# Side-chain changes in a minibinder against cytochrome c oxidase copper chaperone

The target is the cytochrome c oxidase copper chaperone from Opisthokonta.

Target sequence: MTETVKTTSTHSGVLPIGKDGKPLKPCCACPETKKVRDQCIFEKGEENCQELIQAHLTCMRNLGFKI

Starting binder, the first working design: DEGKREFRRMIRRVARELPPKDPRLFRRLMRLLRALLRAPSLSSRNFRNLVQFLERQIRDASGSPDDRDDLVRQIIDELIEFAEKNGVDVSFLQ

Predicted structure:
């Protein structure tokens, strides 16, 4: 019996792999959504930027980050 | 001014939690943050927004401690853009 294990529990040390074969870094992944999120925070404060915060989180989750 | 005091405390936290390996980057970051702290054009709201921005950078870094230099370069670039939009002179940073 061979089962594909698709269920990922919380493993904070497991990072998705970039094109160079190295783990992607949470600080630096999804730079486009990060930049627009941060600019919104500068101008309006976090309370008024929830859509852009979620867009960045979605981008990170699509890369496989557990967040 | 509570926003400014929070920002001053955040500067110390950044120095503790996000030091880059390159000392030139560290000096640039600290000079930029202190220039923002002293800027007369910044409101208490500006300081609170800066604190929120920096707190997010620290949170983003928690899973990736090895590449502080790249993160700090990004922080510097974004802070320069903020400073220019708010009339803070950053030409000393060339």
């Amino acid at each position: 019996m061979t089962e594909t294990v698709k269920t990922t529990s919380t493993h904070s040390g497991v990072l998705p792999i970039g094109k160079d074969g190295k783990p992607l870094k949470p600080c630096c992944a999804c730079p486009e959504t990060k930049k627009v999120r941060d600019q919104c925070i500068f101008e309006k404060g976090e309370e008024n930027c929830q859509e852009l915060i979620q867009a960045h989180l979605t981008c990170m989750r699509n890369l496989g980050f557990k967040i | 001014d509570e926003g400014k005091r929070e920002f001053r405390r955040m500067i110390r936290r950044v120095a503790r939690e996000l030091p880059p390996k390159d000392p030139r980057l560290f000096r640039r970051l600290m000079r930029l943050l202190r220039a923002l702290l002293r800027a007369p054009s910044l409101s208490s709201r500006n300081f609170r927004n800066l604190v929120q921005f920096l707190e997010r950078q620290i949170r983003d870094a928690s899973g990736s401690p090895d590449d502080r230099d790249d993160l700090v370069r990004q922080i510097i670039d974004e802070l320069i853009e903020f400073a220019e939009k708010n009339g803070v002179d950053v030409s000393f940073l060339q």

Nothing here rests on binding measurements; every structure and outcome is a prediction.

## Trial 1: R56K and A61L

Predicted binding after R56K and A61L remains comparable. In binder helix 3, R56 lies against target R37, I41 and I53 and forms a salt bridge with target E46. Lysine, also long and positive, keeps these contacts. Neither alanine nor leucine at binder position 61 touches the target steadily. Neither change is kept.

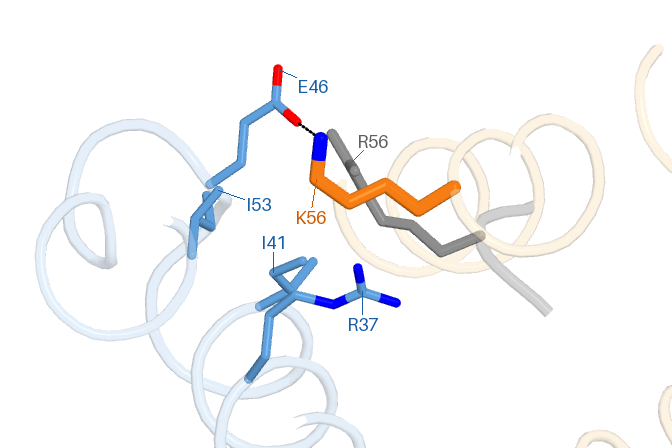
R56K beside target R37, I41, E46 and I53, with the old side chain gray, the new one orange and target residues blue. In every panel, a dashed line is a polar contact in that particular model; the text goes by what most predictions agree on, which may be fewer bonds.

## Trial 2: N49G and R56S

N49G with R56S: a worse binder in the prediction. In helix 3, binder N49 hydrogen-bonds to the backbone of target I41 and F42, whereas glycine only grazes them. Serine at 56 loses arginine's packing and its salt bridge to target E46, although binder R59 picks up that partner. Either truncation could be responsible, and both are dropped.

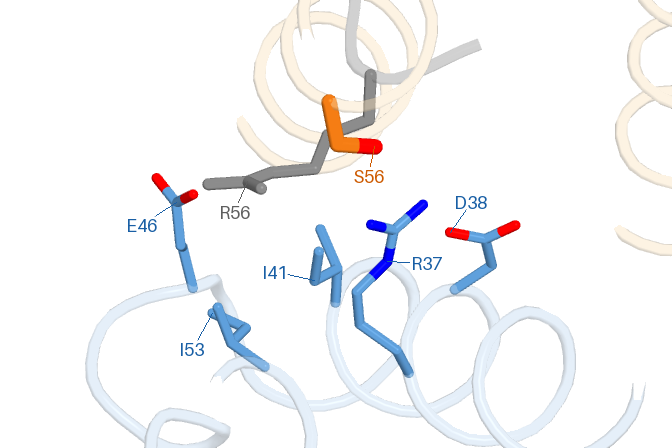
R56S with target R37, D38, I41, E46 and I53.

## Trial 3: E78R

With E78R on the binder, predicted affinity matches the working design. This helix 4 glutamate pairs with target K34 but sits near the like-charged target D38. Arginine pairs with D38 instead and rests against target K35 and F42. Trading one salt bridge for another may explain the tie, and E78 stays for now.

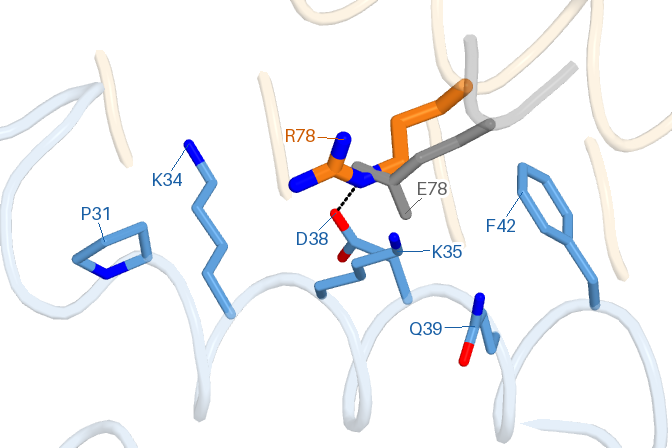
E78R among target P31, K34, K35, D38, Q39 and F42.

## Trial 4: Q57M

Modelled binding after Q57M is about the same. Binder Q57, in helix 3, hydrogen-bonds to target K34 and D38. Methionine gives up those bonds and leans on K34, so nonpolar contact may offset the loss. The change is not kept.

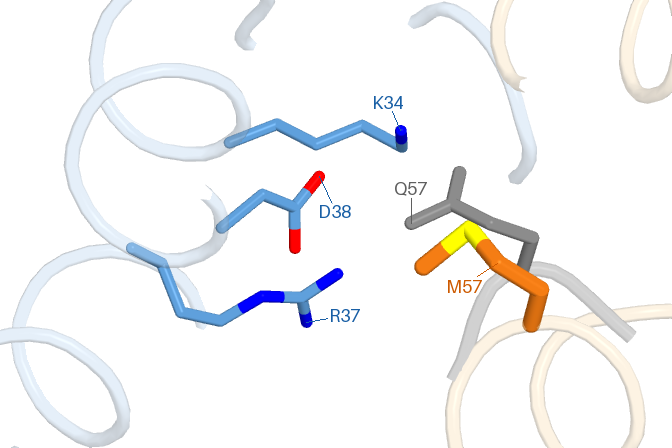
Q57M with target K34, R37 and D38.

## Trial 5: A61V and F82I

A61V with F82I: weaker predicted binding. Valine gains a contact with target C27, and isoleucine, in helix 4, still touches target F42. However, binder F53 and E78 lose contact with F42, and binder N49 loses its bond to the target I41 backbone. This rearrangement may be the cost, but the trial cannot separate the changes. Both are discarded.

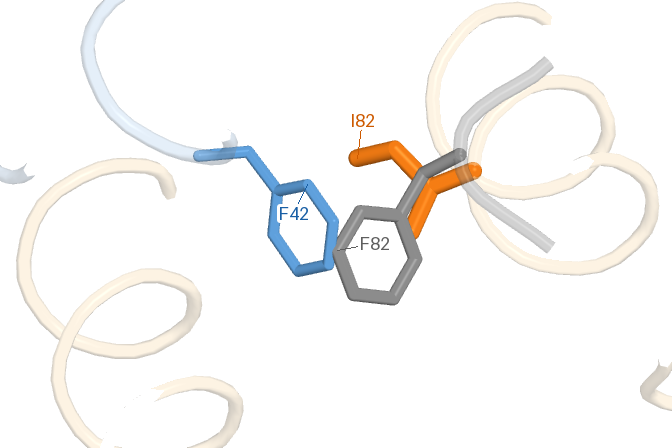
F82I beside target F42.

## Trial 6: Q57Y

With Q57Y on the binder, predicted affinity rises above the working design. Tyrosine keeps a hydrogen bond to target D38 and lays its ring against both D38 and target K34. It plausibly succeeds by combining polar bonding with packing, where glutamine and methionine each offered only one. Nearby, binder D60 switches its salt bridge from target R37 to K34, and binder D67 and D70 reach target C27. Q57Y joins the working design.

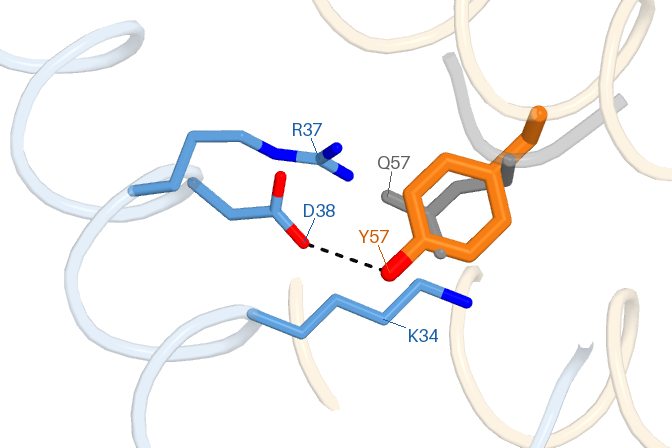
Q57Y with target K34, R37 and D38.

## Trial 7: N49K and F53I

Predicted binding after N49K and F53I deteriorates sharply. In the working design, N49 bonds to the target backbone at I41 and F42, while binder F53, a helical turn away, covers target D38 and F42. The variant cannot be placed reliably on the target, so its contacts are unknown. Losing either the amide or the ring could matter, and the working design keeps both.

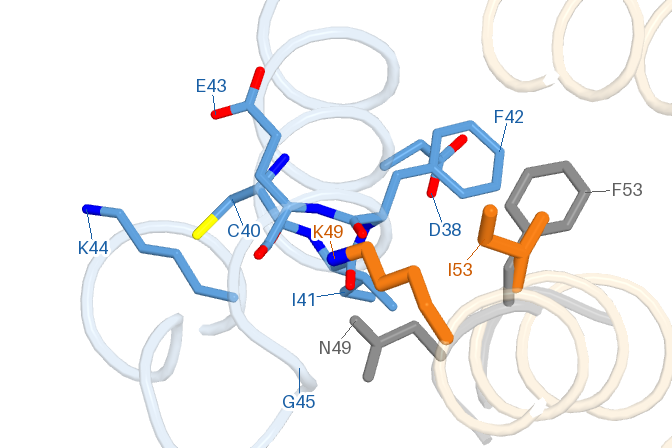
N49K and F53I, laid onto the earlier design's pose, with target D38 and C40 through G45.

## Trial 8: L71F

L71F: no real change in predicted binding. Leucine and phenylalanine at this helix 4 position both touch target C27, while binder Y57 and D60 lose their contacts with target K34. Extra hydrophobic bulk alone seems to offer no net benefit, and L71 stays.

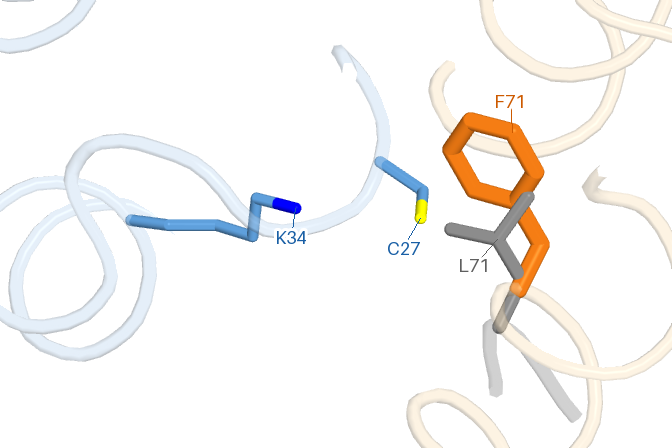
L71F with target C27 and K34.

## Trial 9: E81H and F82L

With E81H and F82L on the binder, predicted affinity falls far below the working design. Binder E81, in helix 4, forms a salt bridge with target K35 and a hydrogen bond with target Q39; histidine holds no lasting contact. Binder E78 also loses its pairing with K35. Leucine still meets target F42, but without an aromatic face. Both losses could contribute, and neither change is kept.

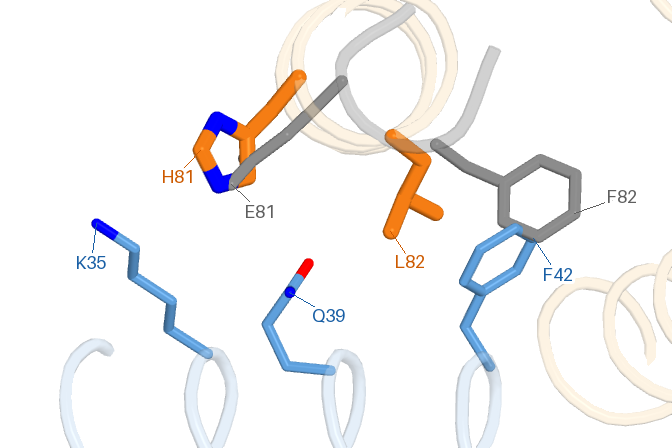
F82L and E81H with target K35, Q39 and F42.

## Trial 10: D60N

Modelled binding after D60N weakens. This helix 3 aspartate forms a salt bridge with target K34, while asparagine, similar in size but neutral, makes no stable contact. The negative charge therefore appears useful in this design, and D60 stays.

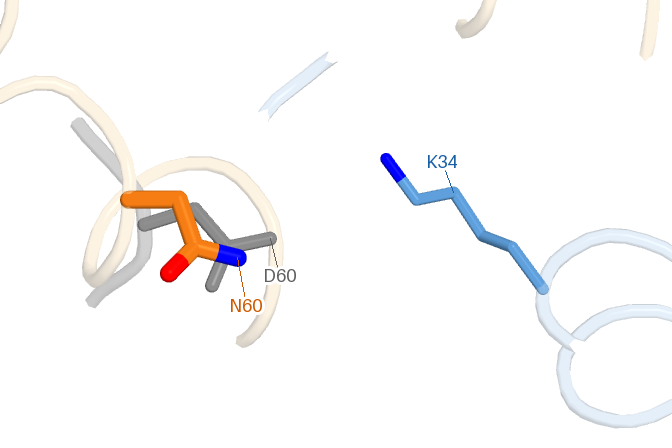
D60N beside target K34.

## Trial 11: F53D and Q74T

F53D with Q74T: a much worse binder in the prediction. The modelling finds no dependable binding arrangement. Aspartate replaces the ring that covered target D38 and F42, and would put a negative charge near D38. In helix 4, threonine may be too short for the bonds that binder Q74 makes to target K34 and the C27 backbone. Either change could be at fault, and both are dropped.

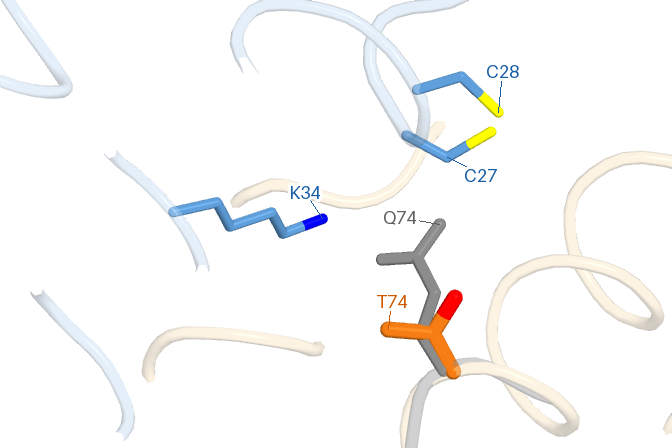
Q74T, laid onto the earlier design's pose, with target C27, C28 and K34.

## Trial 12: L71Y and E78R

With L71Y and E78R on the binder, predicted affinity increases over the working design. Tyrosine keeps leucine's contact with target C27. Arginine gives up glutamate's salt bridge to target K35, but turns a likely repulsion from target D38 into a salt bridge and lies along K35, D38 and target F42. The pair comes out ahead even though binder D60 loses its bridge to target K34. E78R alone made little difference in an earlier background and L71Y is untested alone, so neither earns sole credit. Both enter the working design.

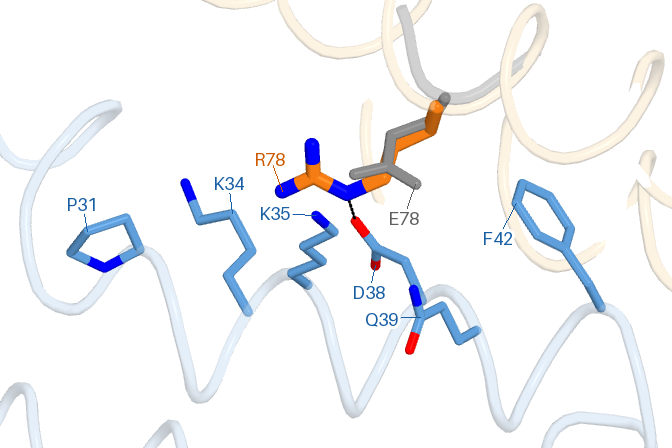
E78R among target P31, K34, K35, D38, Q39 and F42.

## Trial 13: F82I

Predicted binding after F82I alone deteriorates. The pattern of trial 5 returns: isoleucine touches target F42, and binder N46 and N86 gain contact with it, but binder F53 and R78 lose theirs. Binder N49 again loses its bond to the target I41 backbone. The phenylalanine ring probably helps seat F42 among its neighbours in a way that a smaller, branched side chain cannot. F82 stays.

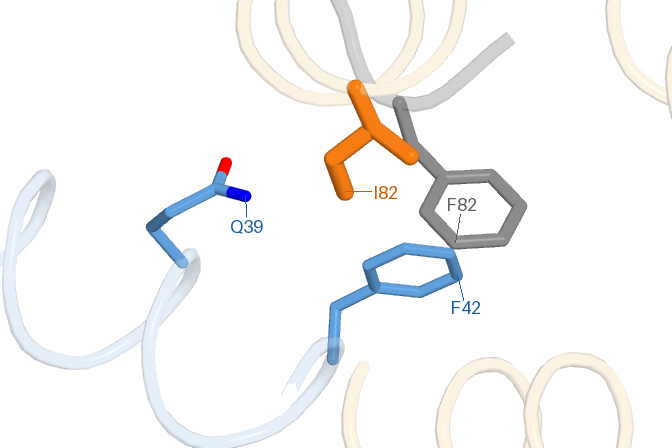
F82I with target Q39 and F42.

## Trial 14: D67Y and Q74I

D67Y with Q74I: a better binder in the prediction. Binder D67, in the loop before helix 4, touches only target C27, whereas tyrosine spreads across target L15, K25, P26 and C27. Isoleucine exchanges glutamine's hydrogen bonds for nonpolar contact with C27, and binder S64 reaches P26. Broader coverage of this target loop likely outweighs the lost polar contacts, including the bridge from binder D70 to K25. The changes are not tested separately, and both are carried forward.

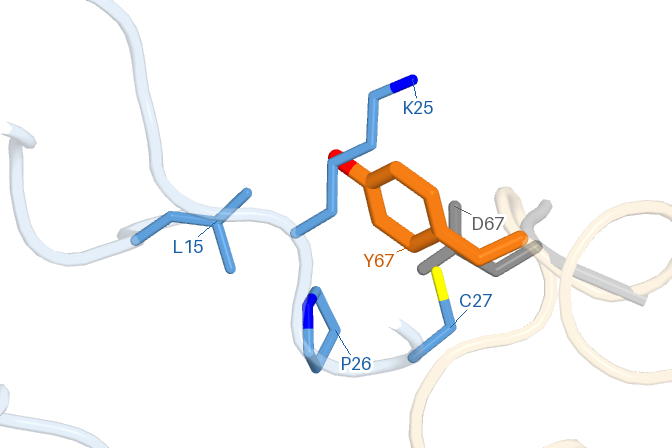
D67Y with target L15, K25, P26 and C27.

## Trial 15: Y71Q and E81I

With Y71Q and E81I on the binder, predicted affinity drops below the working design. Binder Y71 by now both rests on target C27 and hydrogen-bonds to its backbone, but glutamine hardly reaches it. Isoleucine at 81 forfeits the salt bridge to target K35. Binder S64, I74 and L79 also lose contacts. The two changes may share the cost, and neither is kept.

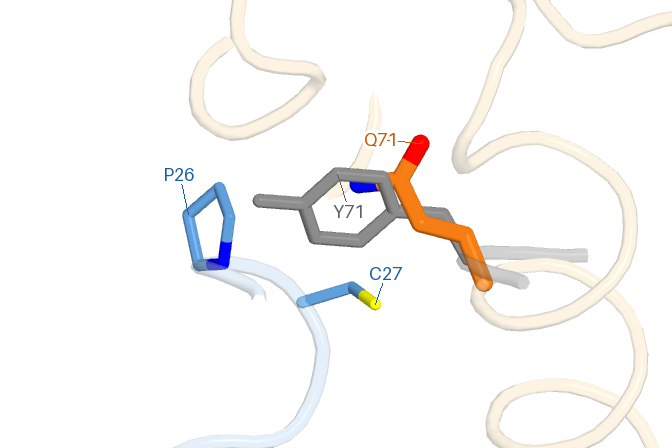
Y71Q with target P26 and C27.

## Trial 16: Y67F

Modelled binding after Y67F remains comparable. Phenylalanine covers the same target residues, L15, K25, P26 and C27, which suggests that the ring does the work and the hydroxyl is dispensable. The working design retains Y67.

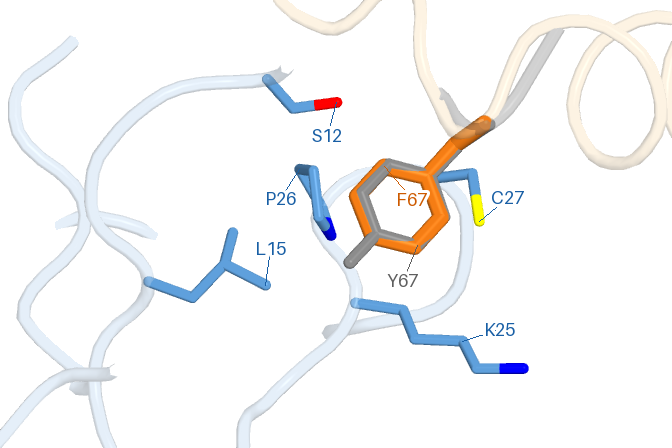
Y67F with target S12, L15, K25, P26 and C27.

## Trial 17: N49D and Y57W

N49D with Y57W: far weaker predicted binding. Aspartate still touches target F42 but loses the backbone bonds to target I41 and F42, probably because it cannot donate hydrogen bonds as asparagine does. Tryptophan leans on target K34 and loses tyrosine's bond and packing with target D38. A new bridge from binder D60 to target R37 accompanies these losses. The two effects cannot be separated, and both changes are discarded.

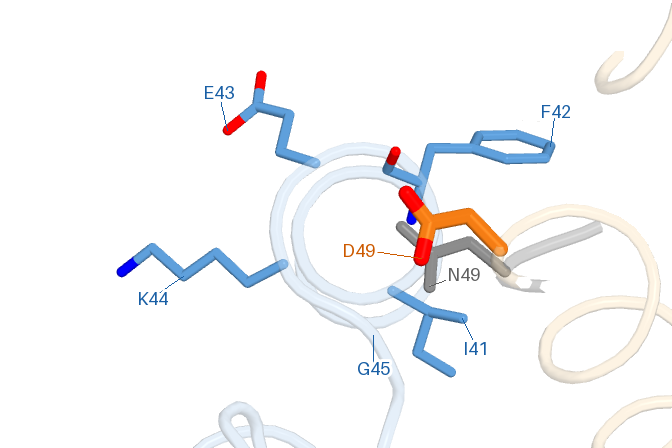
N49D with target I41, F42, E43, K44 and G45.

## The final design

The best design overall comes from trial 14 and carries Q57Y, D67Y, L71Y, Q74I and E78R. It is predicted to bind far better than the starting binder, with a confidently modelled interface.

Final sequence: DEGKREFRRMIRRVARELPPKDPRLFRRLMRLLRALLRAPSLSSRNFRNLVQFLERYIRDASGSPDYRDDYVRIIIDRLIEFAEKNGVDVSFLQ

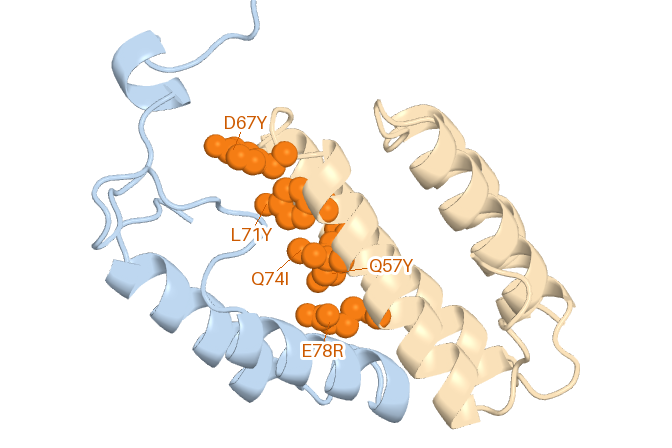
The whole final complex, with the target pale blue, the binder pale orange and side chains that differ from the start as orange spheres.

## What this target wants from a binder

The predictions favor enclosing target F42 with binder L50, F53, L79 and F82, while binder N49 hydrogen-bonds to the adjacent target backbone. The case for an aromatic ring at 82 is direct. The evidence for F53 and N49 comes only from paired changes.

Around target D38, they favor a tyrosine at binder 57 that both packs and hydrogen-bonds, and arginine at 78 in company with tyrosine at 71. Along the target loop from K25 to C27, they favor broad coverage, with tyrosine or phenylalanine at binder 67 together with Y71 and I74.

Complementary charges complete the modelled interface: arginine or lysine at binder 56 for target E46, glutamate at 81 for target K35, and lysine at 85, never varied here, for target E43. Aspartate at binder 60 is preferred to asparagine where tested, although its salt bridge is absent from the final model.

The predictions argue against swapping the rings around target F42 for smaller side chains, replacing binder N49, or removing the charge at binder 81, with the caveat that most of these changes come paired with others.